Student: The target is a T9SS type A sorting domain-containing protein from Riemerella anatipestifer, possibly just one domain of it: MDDIVVTETTMSVSNINAKKINLVKNTVVDTQLLFGADADIKIYNVNGQLVKSAKVNNGEALNLSSLPKGVYIVSGEVNGEKVSQKIIKK

The starting binder is a nanobody: DVQLQASGGGSVQAGGSLRLSCVASQNISDFYVLGWYRQVPGSQRERVALIIPGIILYAGSVEGRFTISRDNAKNSIYLQMNNLKPEDSAVYYCRAGSSRDYWGQGTQVTVSS

Here is the predicted structure of the unmutated complex.
């Protein structure tokens, strides 16, 4: 049983209503995480530990084969706004 | 360097409430992660609540009872703790981070049955 509760609360209500460009293109990841924006990104595990940091370009792939299966949070900036997306590493 | 000052701990009876505050020495909008962790003697520090842009994570044991929030104008991070239980007794530490983490000094919460 996952003991973590993810809540998308009032922090970004206005950002949720706007048409957005996602930081990542695939939220279920076998080995490659595909990016839809230029960003300095940070990847956190569910305990909040930083597990990877990289500078990426739109269309670039980042290899995540070294990461254990699980849920991760990918954070970066898109259009001047810090954003995060949940991904699942298979 | 960033300094974090935690406060608001104390002693309460089970079922009670406390609100923790953490004041940062610089603009908290500069950080990717803001959070609260807790530790009892002899155990590792555990994540209680974490704000990442657009996402809030809670430990399952506190879900529905604790609420993390922030006030950018006051450079402050809060933890509202309701319906407290004796197992919530711990030292609570605030965190702010991006590539490097900064930690508060801790504030003791003691919940008696």
């Amino acid at each position: 049983m996952d003991d973590i509760v993810v809540t998308e609360t009032t922090m970004s209500v206005s950002n949720i209503n706007a048409k957005k460009i996602n930081l990542v293109k695939n939220t279920v990841v076998d080995t490659q995480l595909l990016f839809g924006a230029d960003a300095d990104i940070k990847i956190y595990n569910v305990n909040g530990q930083l597990v990877k940091s990289a500078k990426v370009n739109n269309g670039e792939a980042l290899n995540l084969s070294s990461l254990p299966k699980g849920v991760y949070i990918v954070s970066g900036e898109v259009n001047g706004e810090k954003v995060s997306q949940k991904i699942i590493k298979k | 360097d960033v300094q974090l000052q935690a406060s608001g701990g104390g002693s309460v009876q089970a079922g009670g409430s406390l609100r923790l505050s953490c004041v940062a020495s610089q603009n908290i909008s500069d950080f990717y992660v803001l959070g609260w962790y807790r530790q009892v003697p002899g155990s590792q520090r555990e994540r209680v609540a974490l704000i990442i842009p657009g996402i809030i994570l809670y430990a399952g044991s506190v879900e529905g009872r604790f609420t993390i929030s922030r006030d950018n104008a006051k450079n402050s991070i809060y933890l509202q703790m309701n319906n407290l239980k004796p197992e919530d007794s711990a030292v609570y530490y605030c965190r702010a981070g991006s590539s490097r983490d900064y930690w508060g000094q801790g504030t003791q919460v003691t919940v008696s049955s």

With both chains numbered sequentially, rather than by an antibody scheme, where does it sit?

Tutor: Against target strands carrying Lys42, Tyr44, Ile73 and Lys82 to Gln85, and the loop from Asn45 to Gly48. Structures and binding effects here are all computed, not measured, and may be mistaken.

Student: Each variant changes the running best, initially the starting nanobody. What about Val33Phe + Ile56Tyr? Val33 rests on target Tyr44, while Ile56 touches Thr9 and pairs backbones with Thr7.

Tutor: It ranks far worse, with no reliable pose. Either aromatic ring may be too bulky.

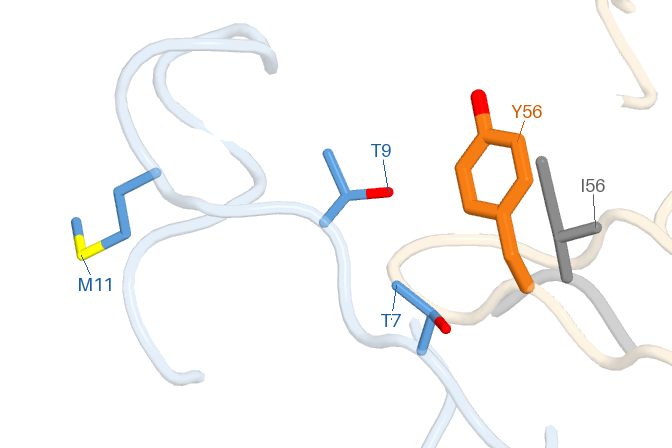
Ile56Tyr near Thr7 and Thr9, with old side chains gray, new ones orange and target residues blue. These views use one predicted model apiece and draw its polar contacts as dashes; the discussion ignores those that don't recur across predictions.

Student: And Ile56Thr + Arg95His? Arg95, in CDR3, hydrogen-bonds to the backbone of target Gly48.

Tutor: This is predicted to impair binding severely, leaving the placement uncertain. Histidine may lack arginine's reach, though threonine could also be responsible.

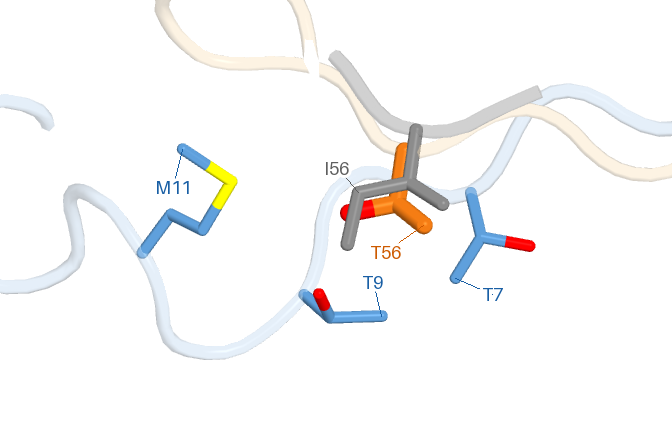
Ile56Thr overlaid on the earlier pose, near target Thr7 and Thr9.

Student: Ile51Leu + Leu57Met, both in CDR2? Ile51 has no consistent contact, and Leu57 meets target Ile4 and Val6.

Tutor: The ranking is about level, so the start stays. Met57 touches Val6 and Val46, and Leu51 remains uninvolved. One flexible hydrophobic side chain apparently substitutes for another.

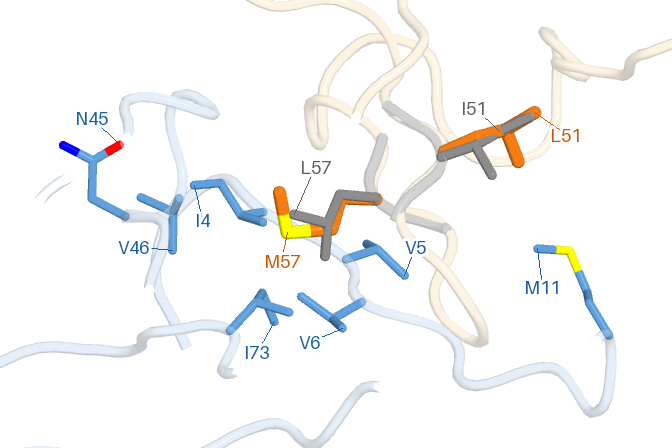
Leu57Met and Ile51Leu with target Ile4, Val6 and Val46.

Student: Gly54Ser + Ser98Asp? Gly54 grazes target Glu8 and Ser12, and Ser98 has only faint contact near Lys42 and Tyr44.

Tutor: This ranks far better and becomes the running best. Ser54 pairs backbones with target Thr9, binder Ile52 gains a backbone hydrogen bond to Ser84, and binder Ile55 reaches Lys86. Asp98 stays peripheral. Serine may steady CDR2, and aspartate may suit the nearby lysine, but their contributions can't be separated.

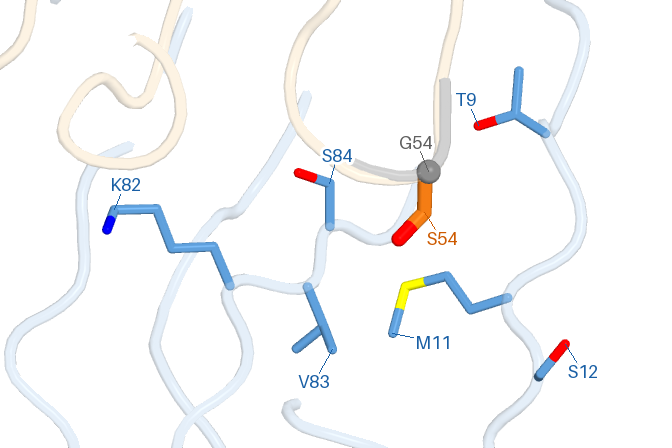
Gly54Ser near target Thr9, Ser12 and Ser84.

Student: Tyr32Phe + Arg95Ile? Tyr32, in CDR1, lies against target Lys42, Tyr44, Ser75, Gly76 and Lys82, and Arg95 still bonds to Gly48.

Tutor: It ranks much worse and has no dependable pose. Both changes remove hydrogen-bonding groups, so either could matter.

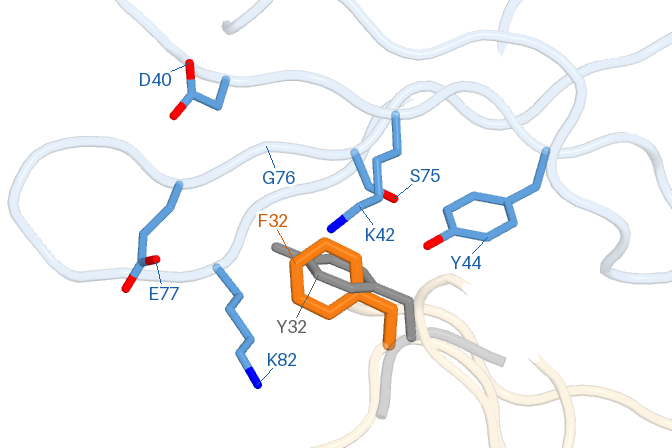
Tyr32Phe among target Lys42, Tyr44 and Lys82.

Student: Ile52Tyr + Ser54Val? Besides its Ser84 bond, Ile52 touches target Tyr44 and Ile73, while Ser54 pairs with Thr9.

Tutor: Predicted binding hardly moves, so neither is kept. Tyr52 retains the packing and bonds to the backbones of Asn45 and Gly48, but loses the Ser84 bond. Val54 keeps the Thr9 pairing, which needs no side-chain hydroxyl, and touches Ser84. Gains and losses may cancel.

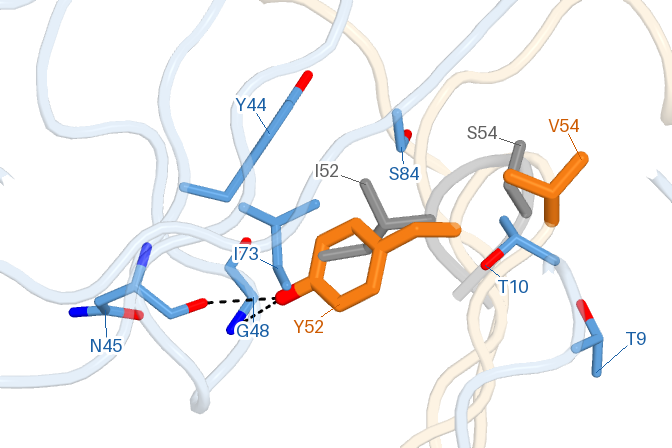
Ile52Tyr and Ser54Val with target Thr9, Tyr44, Gly48 and Ser84.

Student: Val33Glu + Asp98Asn? Val33 sits on target Tyr44, and Asp98 only skims Lys42 and Tyr44.

Tutor: The pair is predicted to impair binding greatly, and no clear pose emerges. Burying a charge against an aromatic ring could be costly, as could removing one near lysine.

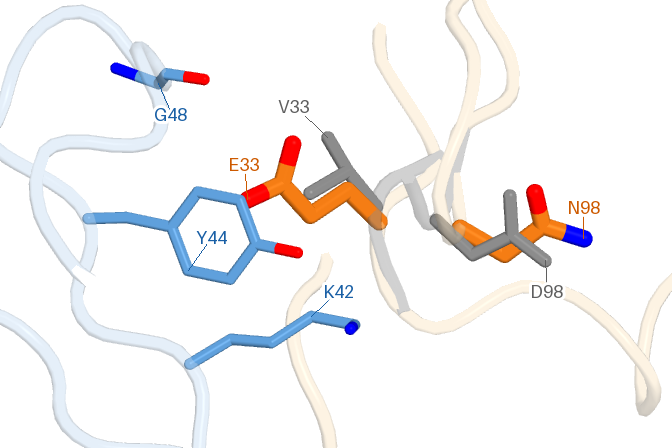
Val33Glu and Asp98Asn overlaid on the earlier pose, near target Lys42 and Tyr44.

Student: Ser29Asn + Leu57Phe? Ser29's backbone bonds to target Lys82, and Leu57 now contacts Ile4, Val6, Val46 and Ile73.

Tutor: That ranks worse. Asn29 preserves the bond, while Phe57 loses Val46. A rigid ring may fit this hydrophobic patch less well than leucine or methionine.

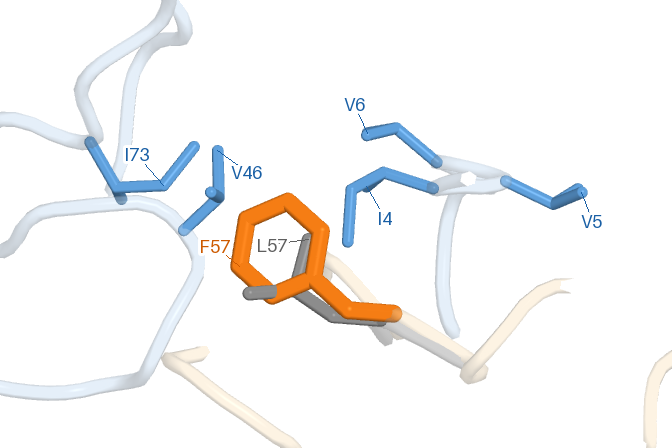
Leu57Phe with target Ile4, Val6, Val46 and Ile73.

Student: Leu57Pro + Tyr58Lys? Leu57 occupies that patch, and Tyr58 pairs backbones with target Val5.

Tutor: It ranks far worse, without a trustworthy pose. Proline restricts the backbone and lacks an amide hydrogen, so it may disrupt the neighboring pairing. Lysine's part is unknown.

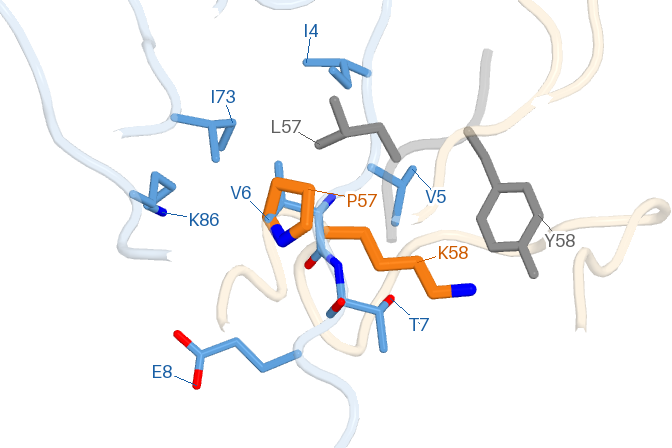
Leu57Pro and Tyr58Lys overlaid on the earlier pose, near target Val5 and Val6.

Student: Tyr32Asp + Ser54Thr? Tyr32 spans target Lys42 and Lys82, and Ser54 still pairs with Thr9.

Tutor: The result is roughly a tie, and the running best stands. Asp32 forms salt bridges with both lysines and a hydrogen bond to Tyr44. Thr54 adds bonds to Ser84, while binder Ser29 and Pro53 each lose one, to Lys82 and Ser84 respectively. Polar contacts plausibly compensate for the missing ring.

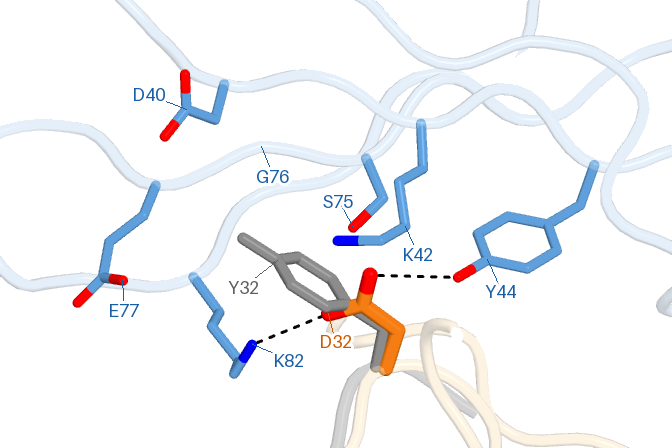
Tyr32Asp with target Lys42, Tyr44 and Lys82.

Student: Leu50Asn + Ile55Asn? Leu50 brushes target Asn47 and Gly48, and Ile55 lies along Ile73 and Ser84 to Lys86.

Tutor: Predicted binding is badly impaired, and the pose is unresolved. Losing two hydrophobic side chains may weaken packing at the interface or within the nanobody.

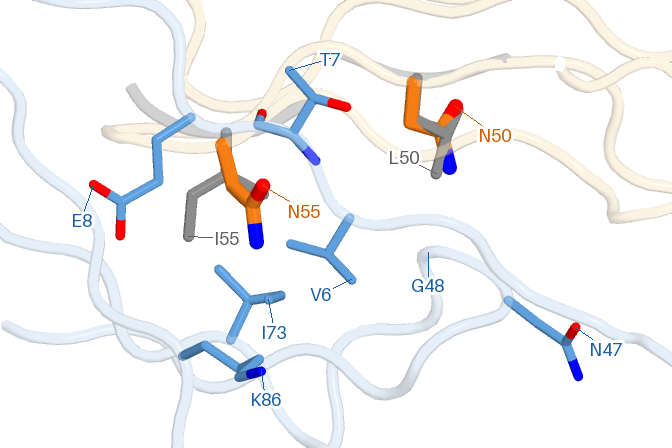
Leu50Asn and Ile55Asn overlaid on the earlier pose, near target Asn47 and Ile73.

Student: Pro53Ala + Ile55Thr? Pro53 touches target Lys82 and Val83, and its backbone bonds to Ser84. Ile55 covers Ile73 and Ser84 to Lys86.

Tutor: These are predicted to improve binding, and both carry forward. The pose shifts: Ala53 keeps Lys82 and Val83, while Ser54 and Thr55 hydrogen-bond to Ser84. Binder Ile56 loses its Thr7 pairing, and binder Arg47 loses some packing. Threonine still touches Ile73, so its methyl and hydroxyl may suit this mixed surface.

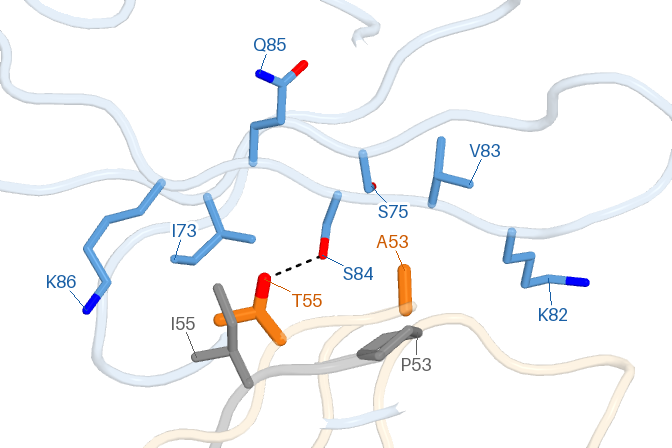
Pro53Ala and Ile55Thr with target Ile73, Lys82 and Ser84.

Student: Ala53Pro + Ser54Gly, restoring two starting residues? Ala53 contacts target Lys82 and Val83, and Ser54 bonds to Ser84 through backbone and side chain.

Tutor: The reversal ranks far worse. The pose moves again, Pro53 retains only Lys82, and Gly54 hardly reaches Ser84. Binder Ile52 also loses its Ser84 bond, which suggests those hydrogen bonds help hold this arrangement.

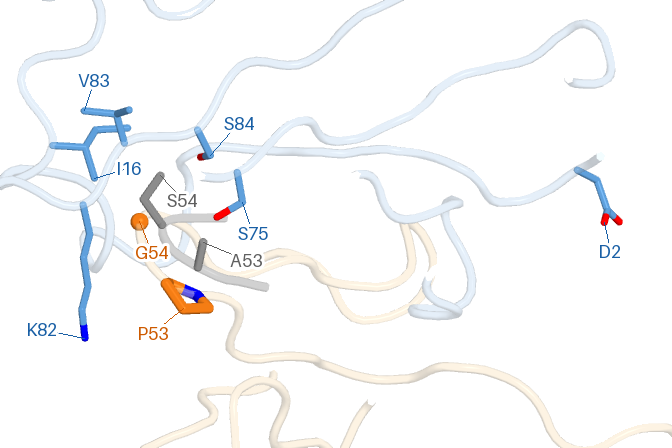
Ala53Pro and Ser54Gly near target Lys82, Val83 and Ser84.

Student: Gly97Ala + Ser99Asp, in CDR3? Gly97 has no lasting contact, and Ser99 only a marginal one with target Leu50.

Tutor: It ranks better, becoming the running best. Asp99 forms a salt bridge with target Lys42, the likeliest explanation. Ala97 stays off the interface but could stiffen the loop.

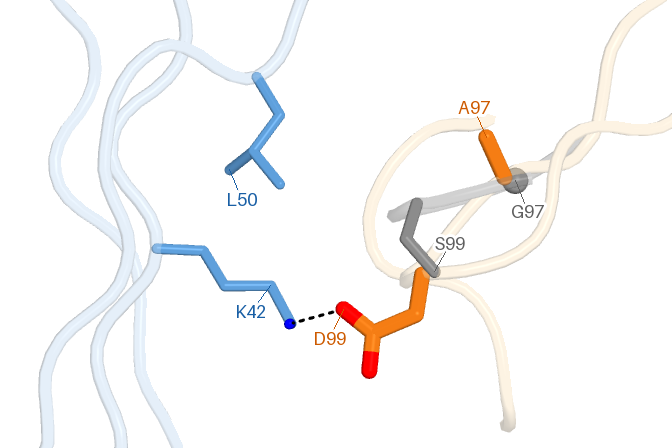
Gly97Ala and Ser99Asp with target Lys42 and Leu50.

Student: Ala53Arg + Ala59Arg? Ala53 now nestles against target Lys82 to Ser84, while Ala59 has no regular partner.

Tutor: A large impairment of binding is predicted. Arg53 puts positive charge beside Lys82, and Arg59 finds no steady contact. Binder Asp30 gains a salt bridge to Lys82, but binder Tyr32 loses Ser75, Gly76 and Lys82. Repulsion and crowding are plausible causes.

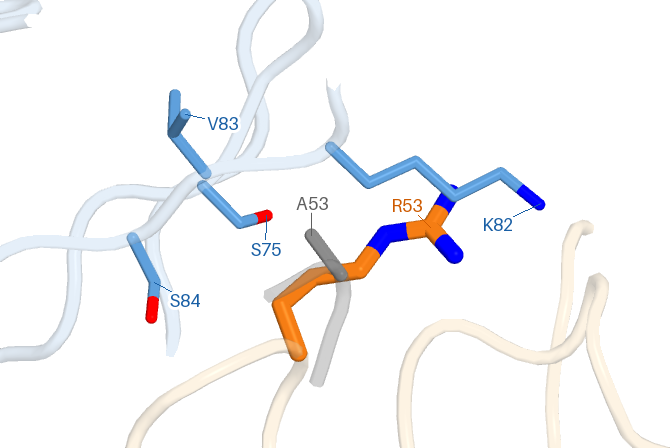
Ala53Arg beside target Ser75, Lys82 and Ser84.

Student: Ser54Lys + Arg95Pro? The old residues bond to target Ser84 and Gly48, respectively.

Tutor: This ranks much worse. Lys54 lies against Lys82 and keeps only a backbone bond to Ser84. Pro95 loses Gly48, and binder Ala53 loses Lys82 and Val83. Both the added charge and the missing bonds may contribute.

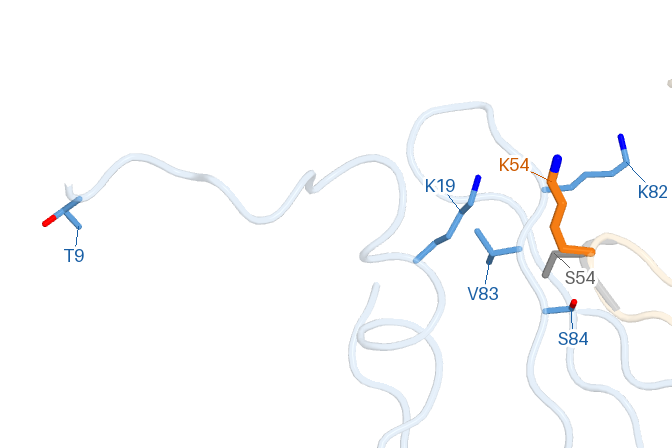
Ser54Lys near target Lys82 and Ser84.

Student: Which design is best overall?

Tutor: The one carrying Pro53Ala + Gly54Ser + Ile55Thr + Gly97Ala + Ser98Asp + Ser99Asp. It ranks far better than the start, with a confidently predicted interface: DVQLQASGGGSVQAGGSLRLSCVASQNISDFYVLGWYRQVPGSQRERVALIIASTILYAGSVEGRFTISRDNAKNSIYLQMNNLKPEDSAVYYCRAADDRDYWGQGTQVTVSS

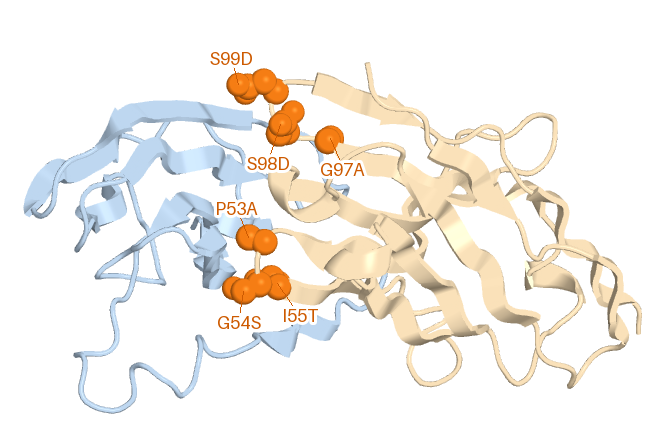
The final complex, with the target pale blue, the binder pale orange and changed side chains as orange spheres.

Student: So what does this target want from a binder?

Tutor: The predictions favor small residues at binder positions 53 to 55, with hydroxyls at 54 and 55 bonding to target Ser84, and an acid at 99 facing Lys42. Binder Val33, Ile52 and Leu57 supply hydrophobic cover for target Tyr44, Ile73 and Val46. Position 32 takes tyrosine or, alongside Thr54, aspartate between the target's lysines. Binder Tyr37, Arg47 and Arg95 hydrogen-bond to the backbone of the target's Val46 to Gly48 loop, and every variant replacing Arg95 ranks far worse.

They disfavor positive charge near target Lys82, bulk or charge at binder position 33, and phenylalanine or proline at 57. Since the changes all come in pairs, each single-position preference remains an inference.